Researcher: The target is a YCII-related domain-containing protein from Polyporaceae.

Target sequence: MSQADWTPPTYKHNYFLVYIPDVPNAQRSKHHDAHIKHSLPLIQNGTIKLGGALLPQTSKTTDPDVLKNVIGSWIILRAESIEKAWETIKQDPFYTSGEVWDTEKITVTPAYTGMPEVKFD

Starting minibinder: SEEELLEELRREIREVLRKNPDARGSAEFLFEAVDEAERGKMSLESLVRLVKIFIYLQENGAF

Computed backbone of the complex, before any changes:
């Protein structure tokens, strides 16, 4: 079979991997509901495609209390450009509060998914 | 029925708010989403998914 006949899929939208460490002693509980209220419409319309918590290197996701020591966030974000991705991130209460996300350590990287139909357990 | 599903989703949102009184803002967004689905402005599948995400995030708080 010729390799010249295969091309990777083309997606309709640009996606970015957003890596967001927390500040020390991040006030996640204080800003939790505002973050959720802000995020729900973005999840619904596909702007936030996927997301989760960052954990210490010693964590095991099989531990029953794994979320006790969250150290940041990760998001797969749909945006028209990297500039628009940053605009979206900067509107989040976790960003604007100054008490959760470490705004000096955020990275935003264009990302291509190789496994678009993955499901967790 | 559609009416029974919508009422069940409202009960679930109320229960999250009862357990987590600080969830008022996001819960009110969800009640509005149920109303939009009742008016045909959002599919029931999309609404169910959104309510499940809301419940999970309020109970686990992970992102």
């Amino acid at each position: 079979m010729s390799q010249a006949d295969w091309t990777p899929p083309t997606y309709k939208h640009n996606y970015f991997l957003v890596y967001i460490p927390d500040v020390p002693n991040a006030q996640r509980s204080k800003h939790h509901d505002a973050h959720i209220k802000h995020s729900l419409p973005l999840i619904q319309n596909g702007t936030i495609k996927l997301g989760g918590a960052l954990l210490p290197q010693t964590s095991k996701t099989t531990d029953p209390d794994v979320l006790k020591n969250v150290i940041g966030s990760w998001i797969i974000l749909r945006a028209e450009s990297i500039e628009k991705a940053w605009e979206t991130i900067k509107q989040d209460p976790f960003y604007t509060s100054g008490e959760v996300w470490d705004t000096e350590k955020i990275t935003v990287t264009p990302a291509y998914t190789g496994m678009p139909e993955v499901k967790f357990d | 029925s559609e009416e029974e599903l919508l009422e069940e989703l409202r009960r679930e949102i109320r229960e999250v708010l009862r357990k987590n009184p600080d969830a008022r803002g996001s819960a009110e967004f969800l009640f509005e989403a149920v109303d939009e689905a009742e008016r045909g402005k959002m599919s029931l599948e999309s609404l169910v998914r959104l309510v499940k995400i809301f419940i999970y995030l309020q109970e686990n708080g992970a992102f």

Modeller: Every structure and outcome here is computed, with effects inferred by comparing predicted interfaces rather than measured.

Researcher: Is S46→N/F63→S in the binder expected to increase its affinity for the target?

Modeller: No, a decrease is expected. F63, the binder's last residue, lies against target H35, S39, I48, G51 and I75. Serine gives up that packing and a backbone hydrogen bond to R28, probably the main cost, since position 46 in helix 3 makes no lasting contact either way. The starting design remains the baseline.

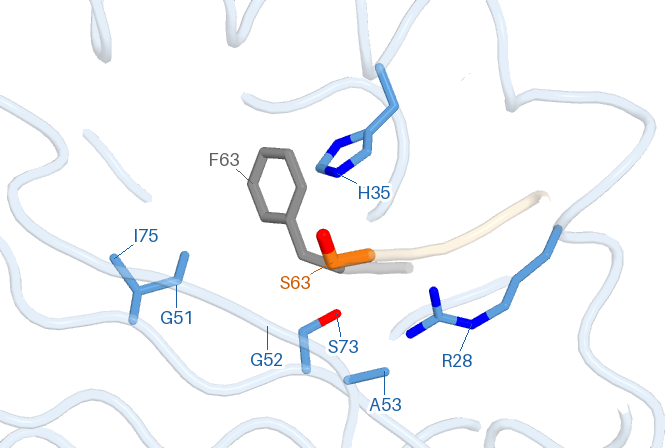
F63→S near target R28, H35 and I75, with the old side chain gray, the new one orange and target residues blue. Throughout, dashed lines are the polar contacts of just the one model drawn; the text follows the consensus of the predictions, so the two can differ.

Researcher: How is the thermodynamic favourability of binding affected by G25→Y/F63→E?

Modeller: It is predicted to fall sharply. Y25, in helix 2, adds packing against target K37. E63 reaches target G51, G52 and S73 but leaves H35, I48 and I75. A carboxylate probably suits that partly hydrophobic site poorly, though tyrosine may share the blame.

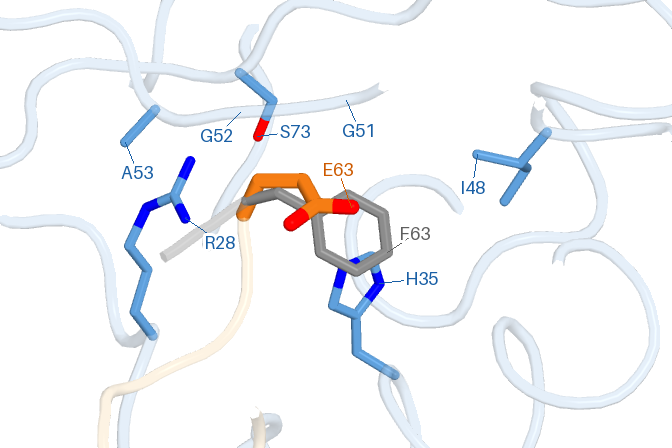
F63→E near target H35, I48, G51 and S73.

Researcher: Predict the consequence of A23→L/Q58→M for target engagement.

Modeller: Probably weaker engagement. L23, in the loop before helix 2, now rests on target D33. In helix 3, methionine cannot make Q58's side-chain hydrogen bonds to target H32 and D33, and binder S26 stops packing on I36 and K37. Which change matters most is unclear.

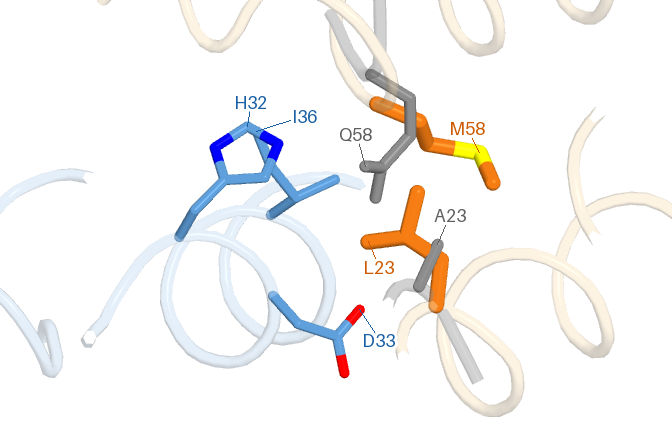
Q58→M and A23→L with target H32, D33 and I36.

Researcher: Relative to the baseline, would L50→T/F54→M raise or lower binding?

Modeller: Lower it, most likely. Both helix 3 positions still touch target L40, and T50 even adds a hydrogen bond to Q44. Perhaps the smaller threonine and flexible methionine cover L40 less well.

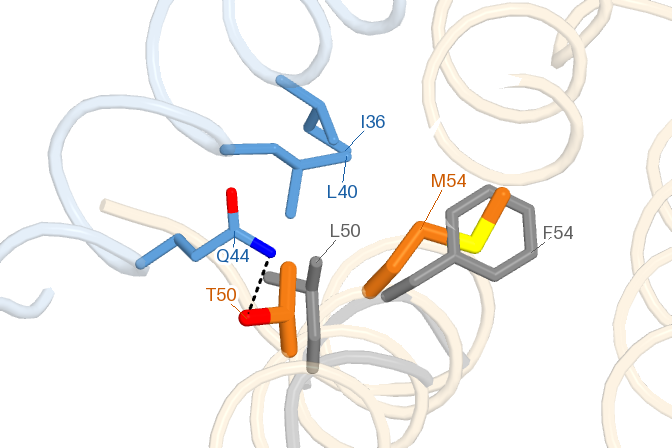
L50→T and F54→M with target I36, L40 and Q44.

Researcher: Is F29→Y/L30→M expected to increase affinity?

Modeller: Yes, an increase is expected, and this candidate becomes the baseline. In helix 2, Y29 keeps the ring against target L40 and P41 and gains a hydrogen bond to Q44, while M30 retains leucine's contact with L40. Adding a polar bond without sacrificing packing is a plausible explanation, but neither mutation is isolated.

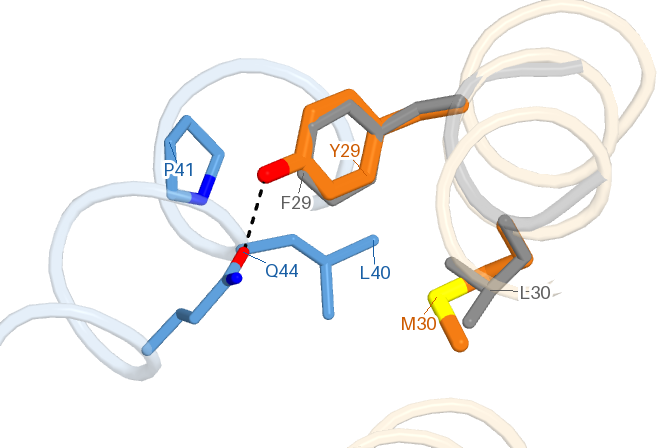
F29→Y and L30→M with target L40, P41 and Q44.

Researcher: What does G25→K/L57→K do to the favourability of binding?

Modeller: The prediction is a large drop. K25 packs against target D33 and K37, and K57 in helix 3 still meets I36, but binder Q58 loses hydrogen bonds to H32 and D33. Placing charge beside hydrophobic I36, or beside positive K37, may be costly.

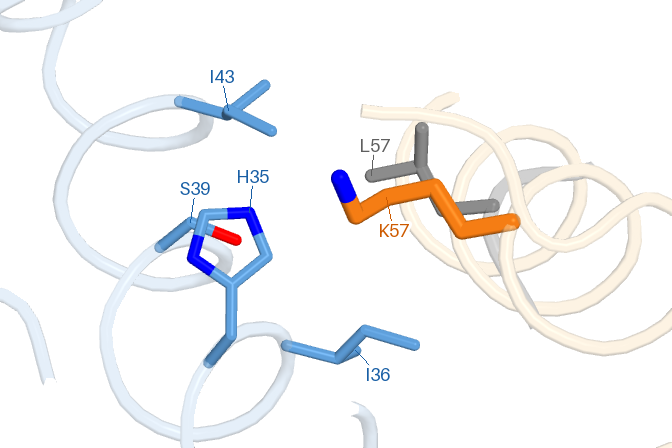
L57→K with target H35, I36, S39 and I43.

Researcher: Predict target engagement with G25→S/L50→F.

Modeller: Probably much weaker. S25 adds a hydrogen bond to target K37, and F50 touches L40 and Q44 as leucine does. Binder Q58 loses its backbone bond to H32, but the contacts hardly explain so large a drop.

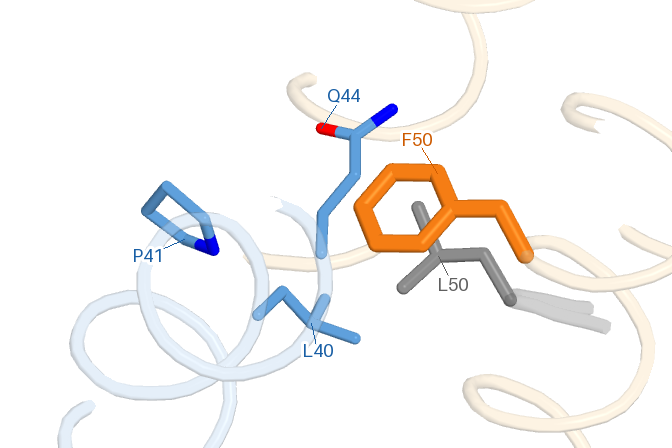
L50→F with target L40, P41 and Q44.

Researcher: Would D22→L/Y29→D raise or lower binding?

Modeller: Lower it, most likely. Loop position 22 only grazes target D33 either way. D29 forms a salt bridge with target K37 but abandons L40, P41 and Q44, which suggests the ring is worth more than the ion pair.

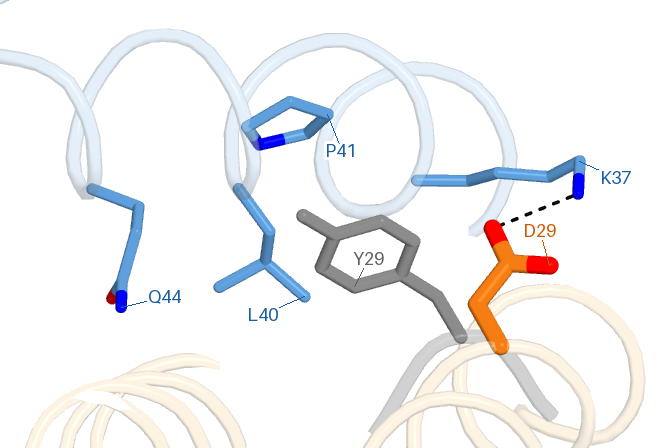
Y29→D with target K37, L40, P41 and Q44.

Researcher: Should D22→Q/Q58→I increase affinity?

Modeller: No, little change is expected, and the baseline stays. Position 22 remains peripheral. I58 gives up the side-chain hydrogen bonds to target H32 and D33 while keeping the backbone bond to H32 and packing on I36, so those side-chain bonds appear dispensable here.

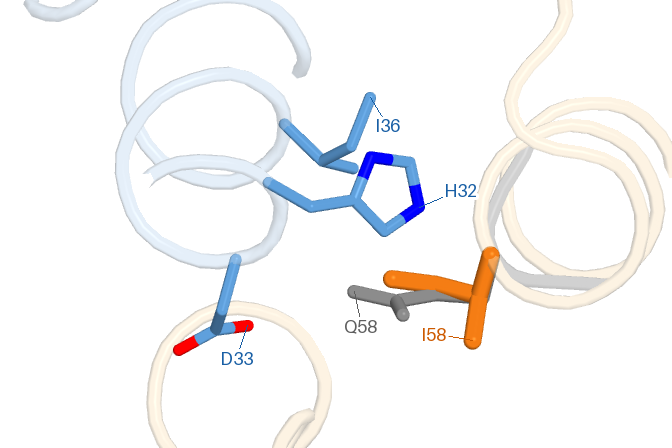
Q58→I with target H32, D33 and I36.

Researcher: How does binding favourability respond to G25→L/G61→K?

Modeller: It is predicted to rise, making this the new baseline. L25 keeps the backbone bond to target D33 and lies across D33, A34 and K37. In the terminal loop, K61 packs against target H32, which glycine only brushes. Both add contact where there was no side chain, and either could be responsible.

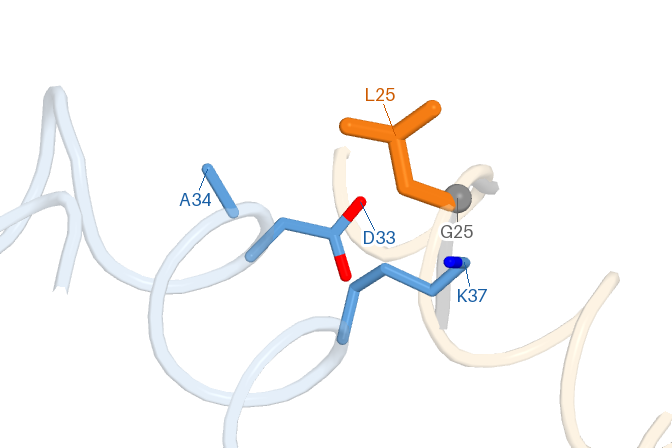
G25→L with target D33, A34 and K37.

Researcher: What is the consequence of R24→Q/A33→V for engagement?

Modeller: Probably no change, so neither is kept. Position 24, in helix 2, bonds to target D33 through its backbone, which glutamine does equally well. Binder V33, further along that helix, scarcely reaches target Q44.

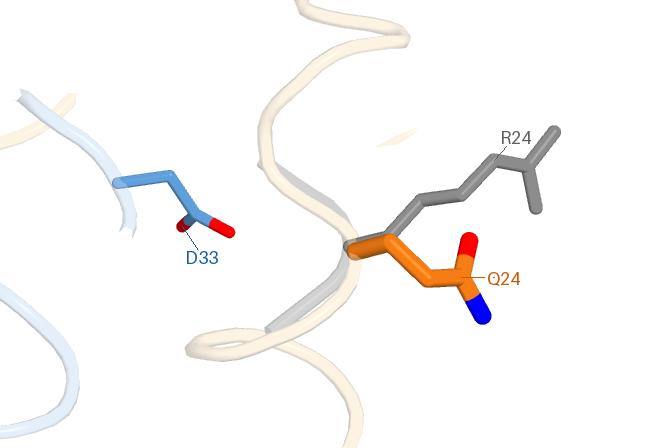
R24→Q with target D33.

Researcher: Against the baseline, would Q58→K/K61→A raise or lower binding?

Modeller: Lower it, most likely. K58 trades a hydrogen bond to target H32 for a salt bridge with D33 and contact with I36. A61 largely withdraws from H32, and binder F63 loses a backbone bond to S73. The salt bridge apparently cannot offset these losses.

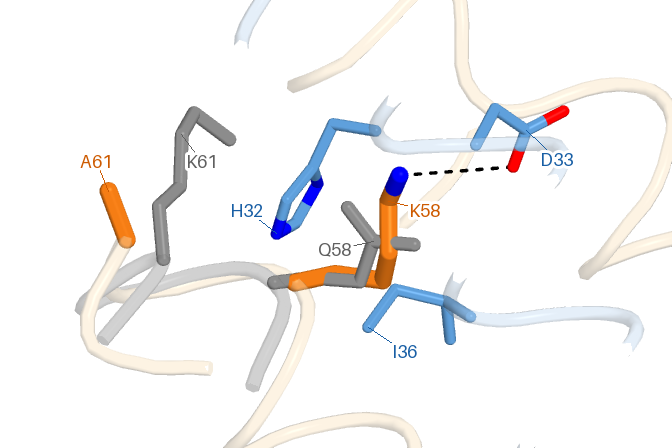
Q58→K and K61→A with target H32, D33 and I36.

Researcher: Is N60→T/F63→L expected to increase affinity?

Modeller: No, it is expected to stay about level, and the baseline holds. T60, ending helix 3, makes closer contact with target L67. L63 lets go of S39 and I48 but retains packing on H35 and G51 and the backbone bond to S73. Leucine seems hydrophobic and large enough to stand in for the ring.

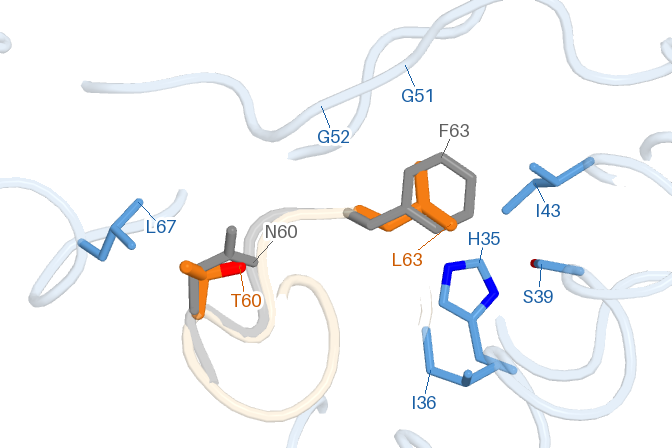
F63→L and N60→T with target H35, S39, G51 and L67.

Researcher: How is binding favourability affected by K61→I/A62→D?

Modeller: It is predicted to go down steeply. I61 hardly touches target H32. D62 gains a salt bridge with R28 but loses alanine's packing on L67 and its backbone pairing with A53. The terminal loop may need that close fit more than an ion pair.

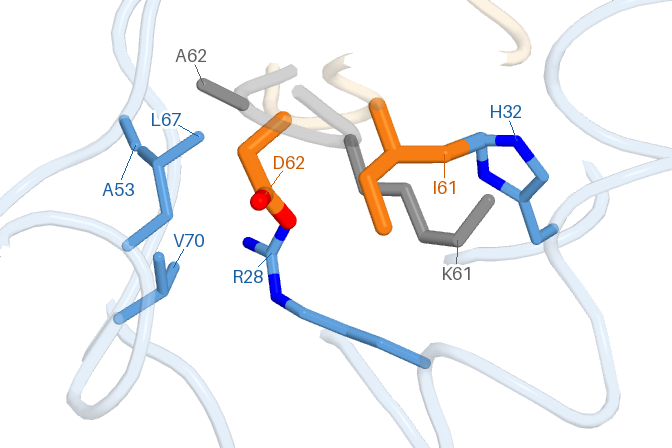
A62→D and K61→I with target R28, H32, A53 and L67.

Researcher: Predict engagement with R24→Q/N60→T.

Modeller: Probably unchanged, leaving the baseline in place. Q24 preserves the backbone bond to target D33, and T60 packs on L67, while binder A62 loses its pairing with A53. Both mutations again appear tolerated without benefit.

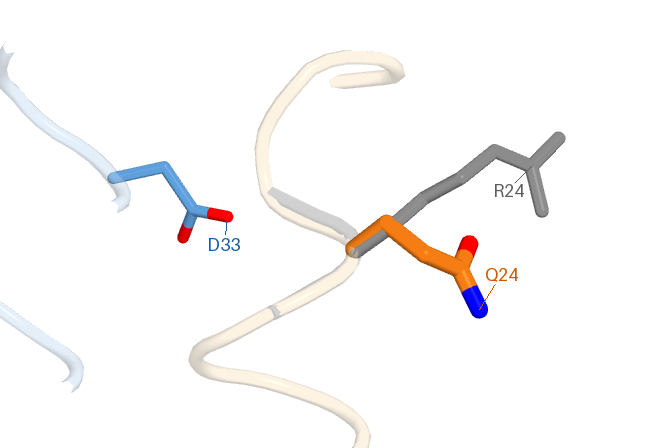
R24→Q beside target D33.

Researcher: Would Y29→E/K61→I raise or lower binding?

Modeller: Lower it, most likely. E29 still touches target L40 and P41 but loses K37 and the hydrogen bond to Q44. I61 this time packs on target R28, S29 and H32, while binder Q58 loses its bond to H32. As with aspartate, an acid may substitute poorly for the ring, though I61 could contribute.

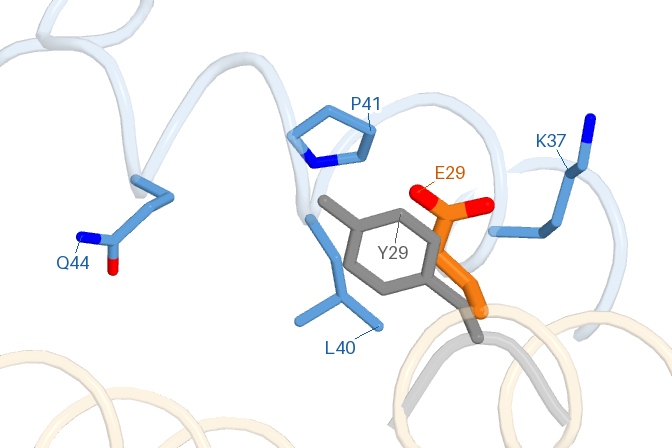
Y29→E with target K37, L40, P41 and Q44.

Researcher: Should F54→L/Q58→G increase affinity?

Modeller: No, a large decrease is expected. L54 scarcely reaches target L40, which phenylalanine packs against, and G58 loses the hydrogen bond to H32. Shrinking both probably leaves helix 3 fitting loosely, and glycine can also destabilize a helix.

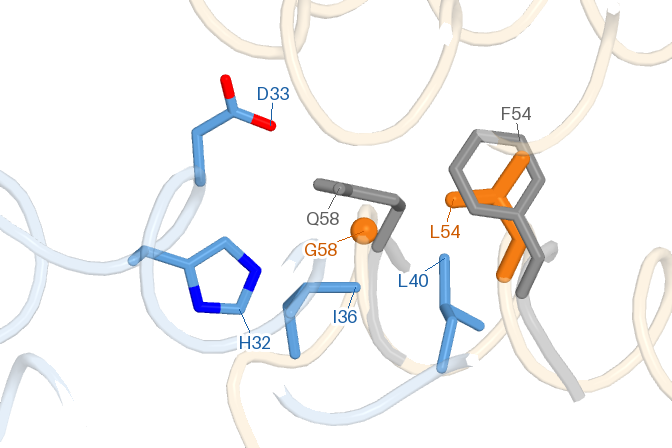
Q58→G and F54→L with target H32, D33, I36 and L40.

Researcher: What happens to binding favourability with A62→W/F63→A?

Modeller: It is predicted to fall a long way. W62 packs against target G52, A53 and L67 but loses the backbone pairing with A53. A63 gives up the contacts with H35, S39, I48, G51 and S73. A ring one position earlier apparently cannot replace F63.

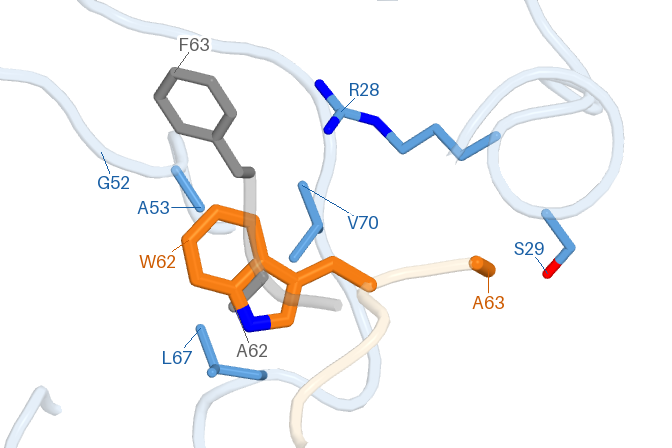
F63→A and A62→W near target R28, G52, A53 and L67, with the old binder overlaid on the new pose.

Researcher: Predict the consequence of A23→R/Q58→Y for engagement.

Modeller: Probably far weaker engagement. R23 packs on target D33, while Y58 exchanges the hydrogen bond to H32 for one to D33 and packs against H32 and I36. Binder F63 loses its backbone bond to S73, but otherwise the contacts offer little explanation.

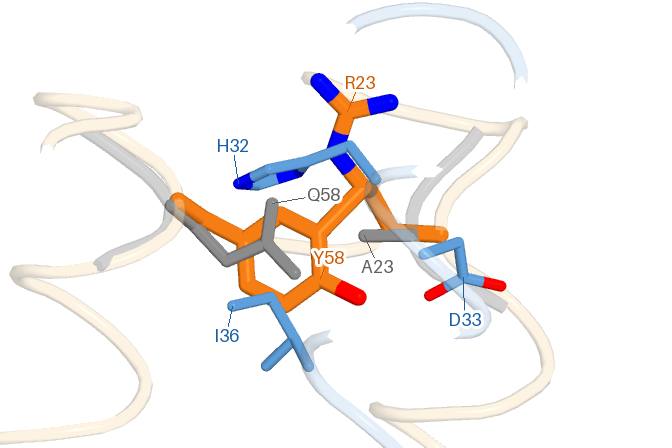
Q58→Y and A23→R with target H32, D33 and I36.

Researcher: Which design comes out best overall?

Modeller: The one carrying G25→L/F29→Y/L30→M/G61→K. It is predicted to bind far better than the start, with a confidently modelled interface.

Final sequence: SEEELLEELRREIREVLRKNPDARLSAEYMFEAVDEAERGKMSLESLVRLVKIFIYLQENKAF

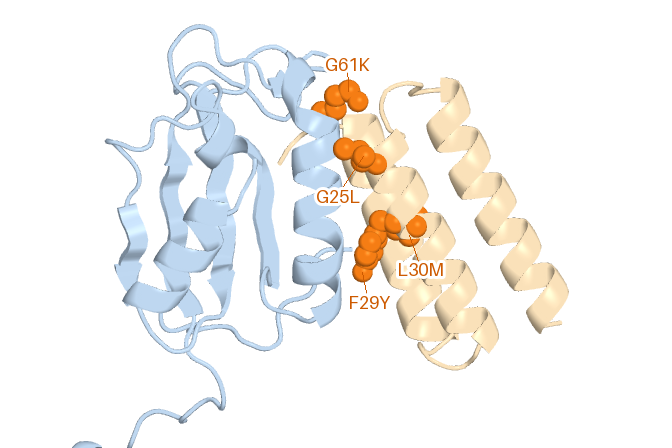
The final complex, with the target pale blue, the binder pale orange and side chains that differ from the start as orange spheres.

Researcher: What does this target want from a binder?

Modeller: The predictions favor hydrophobic cover along the target's helical face at I36, L40, P41 and I43, supplied by binder Y29, M30, L50, I53, F54 and L57, with Y29 also hydrogen bonding to target Q44. Binder residues 24 to 26 hold target D33 through their backbones and the S26 side chain. Leucine is favored at 25, and lysine at 61 against target H32. Position 58 accepts glutamine or isoleucine.

At the binder's tail, they favor alanine at 62, beside target A53 and L67, and a sizeable hydrophobic residue at 63, phenylalanine or leucine, against target H35 and G51.

They disfavor acids at binder 29, 62 and 63, lysine at 57, small residues at 63, and replacing L50 or F54. Candidates that gain a salt bridge while losing packing elsewhere or at the same position are all predicted to bind more weakly. Because the mutations come in pairs, each single-position preference remains an inference.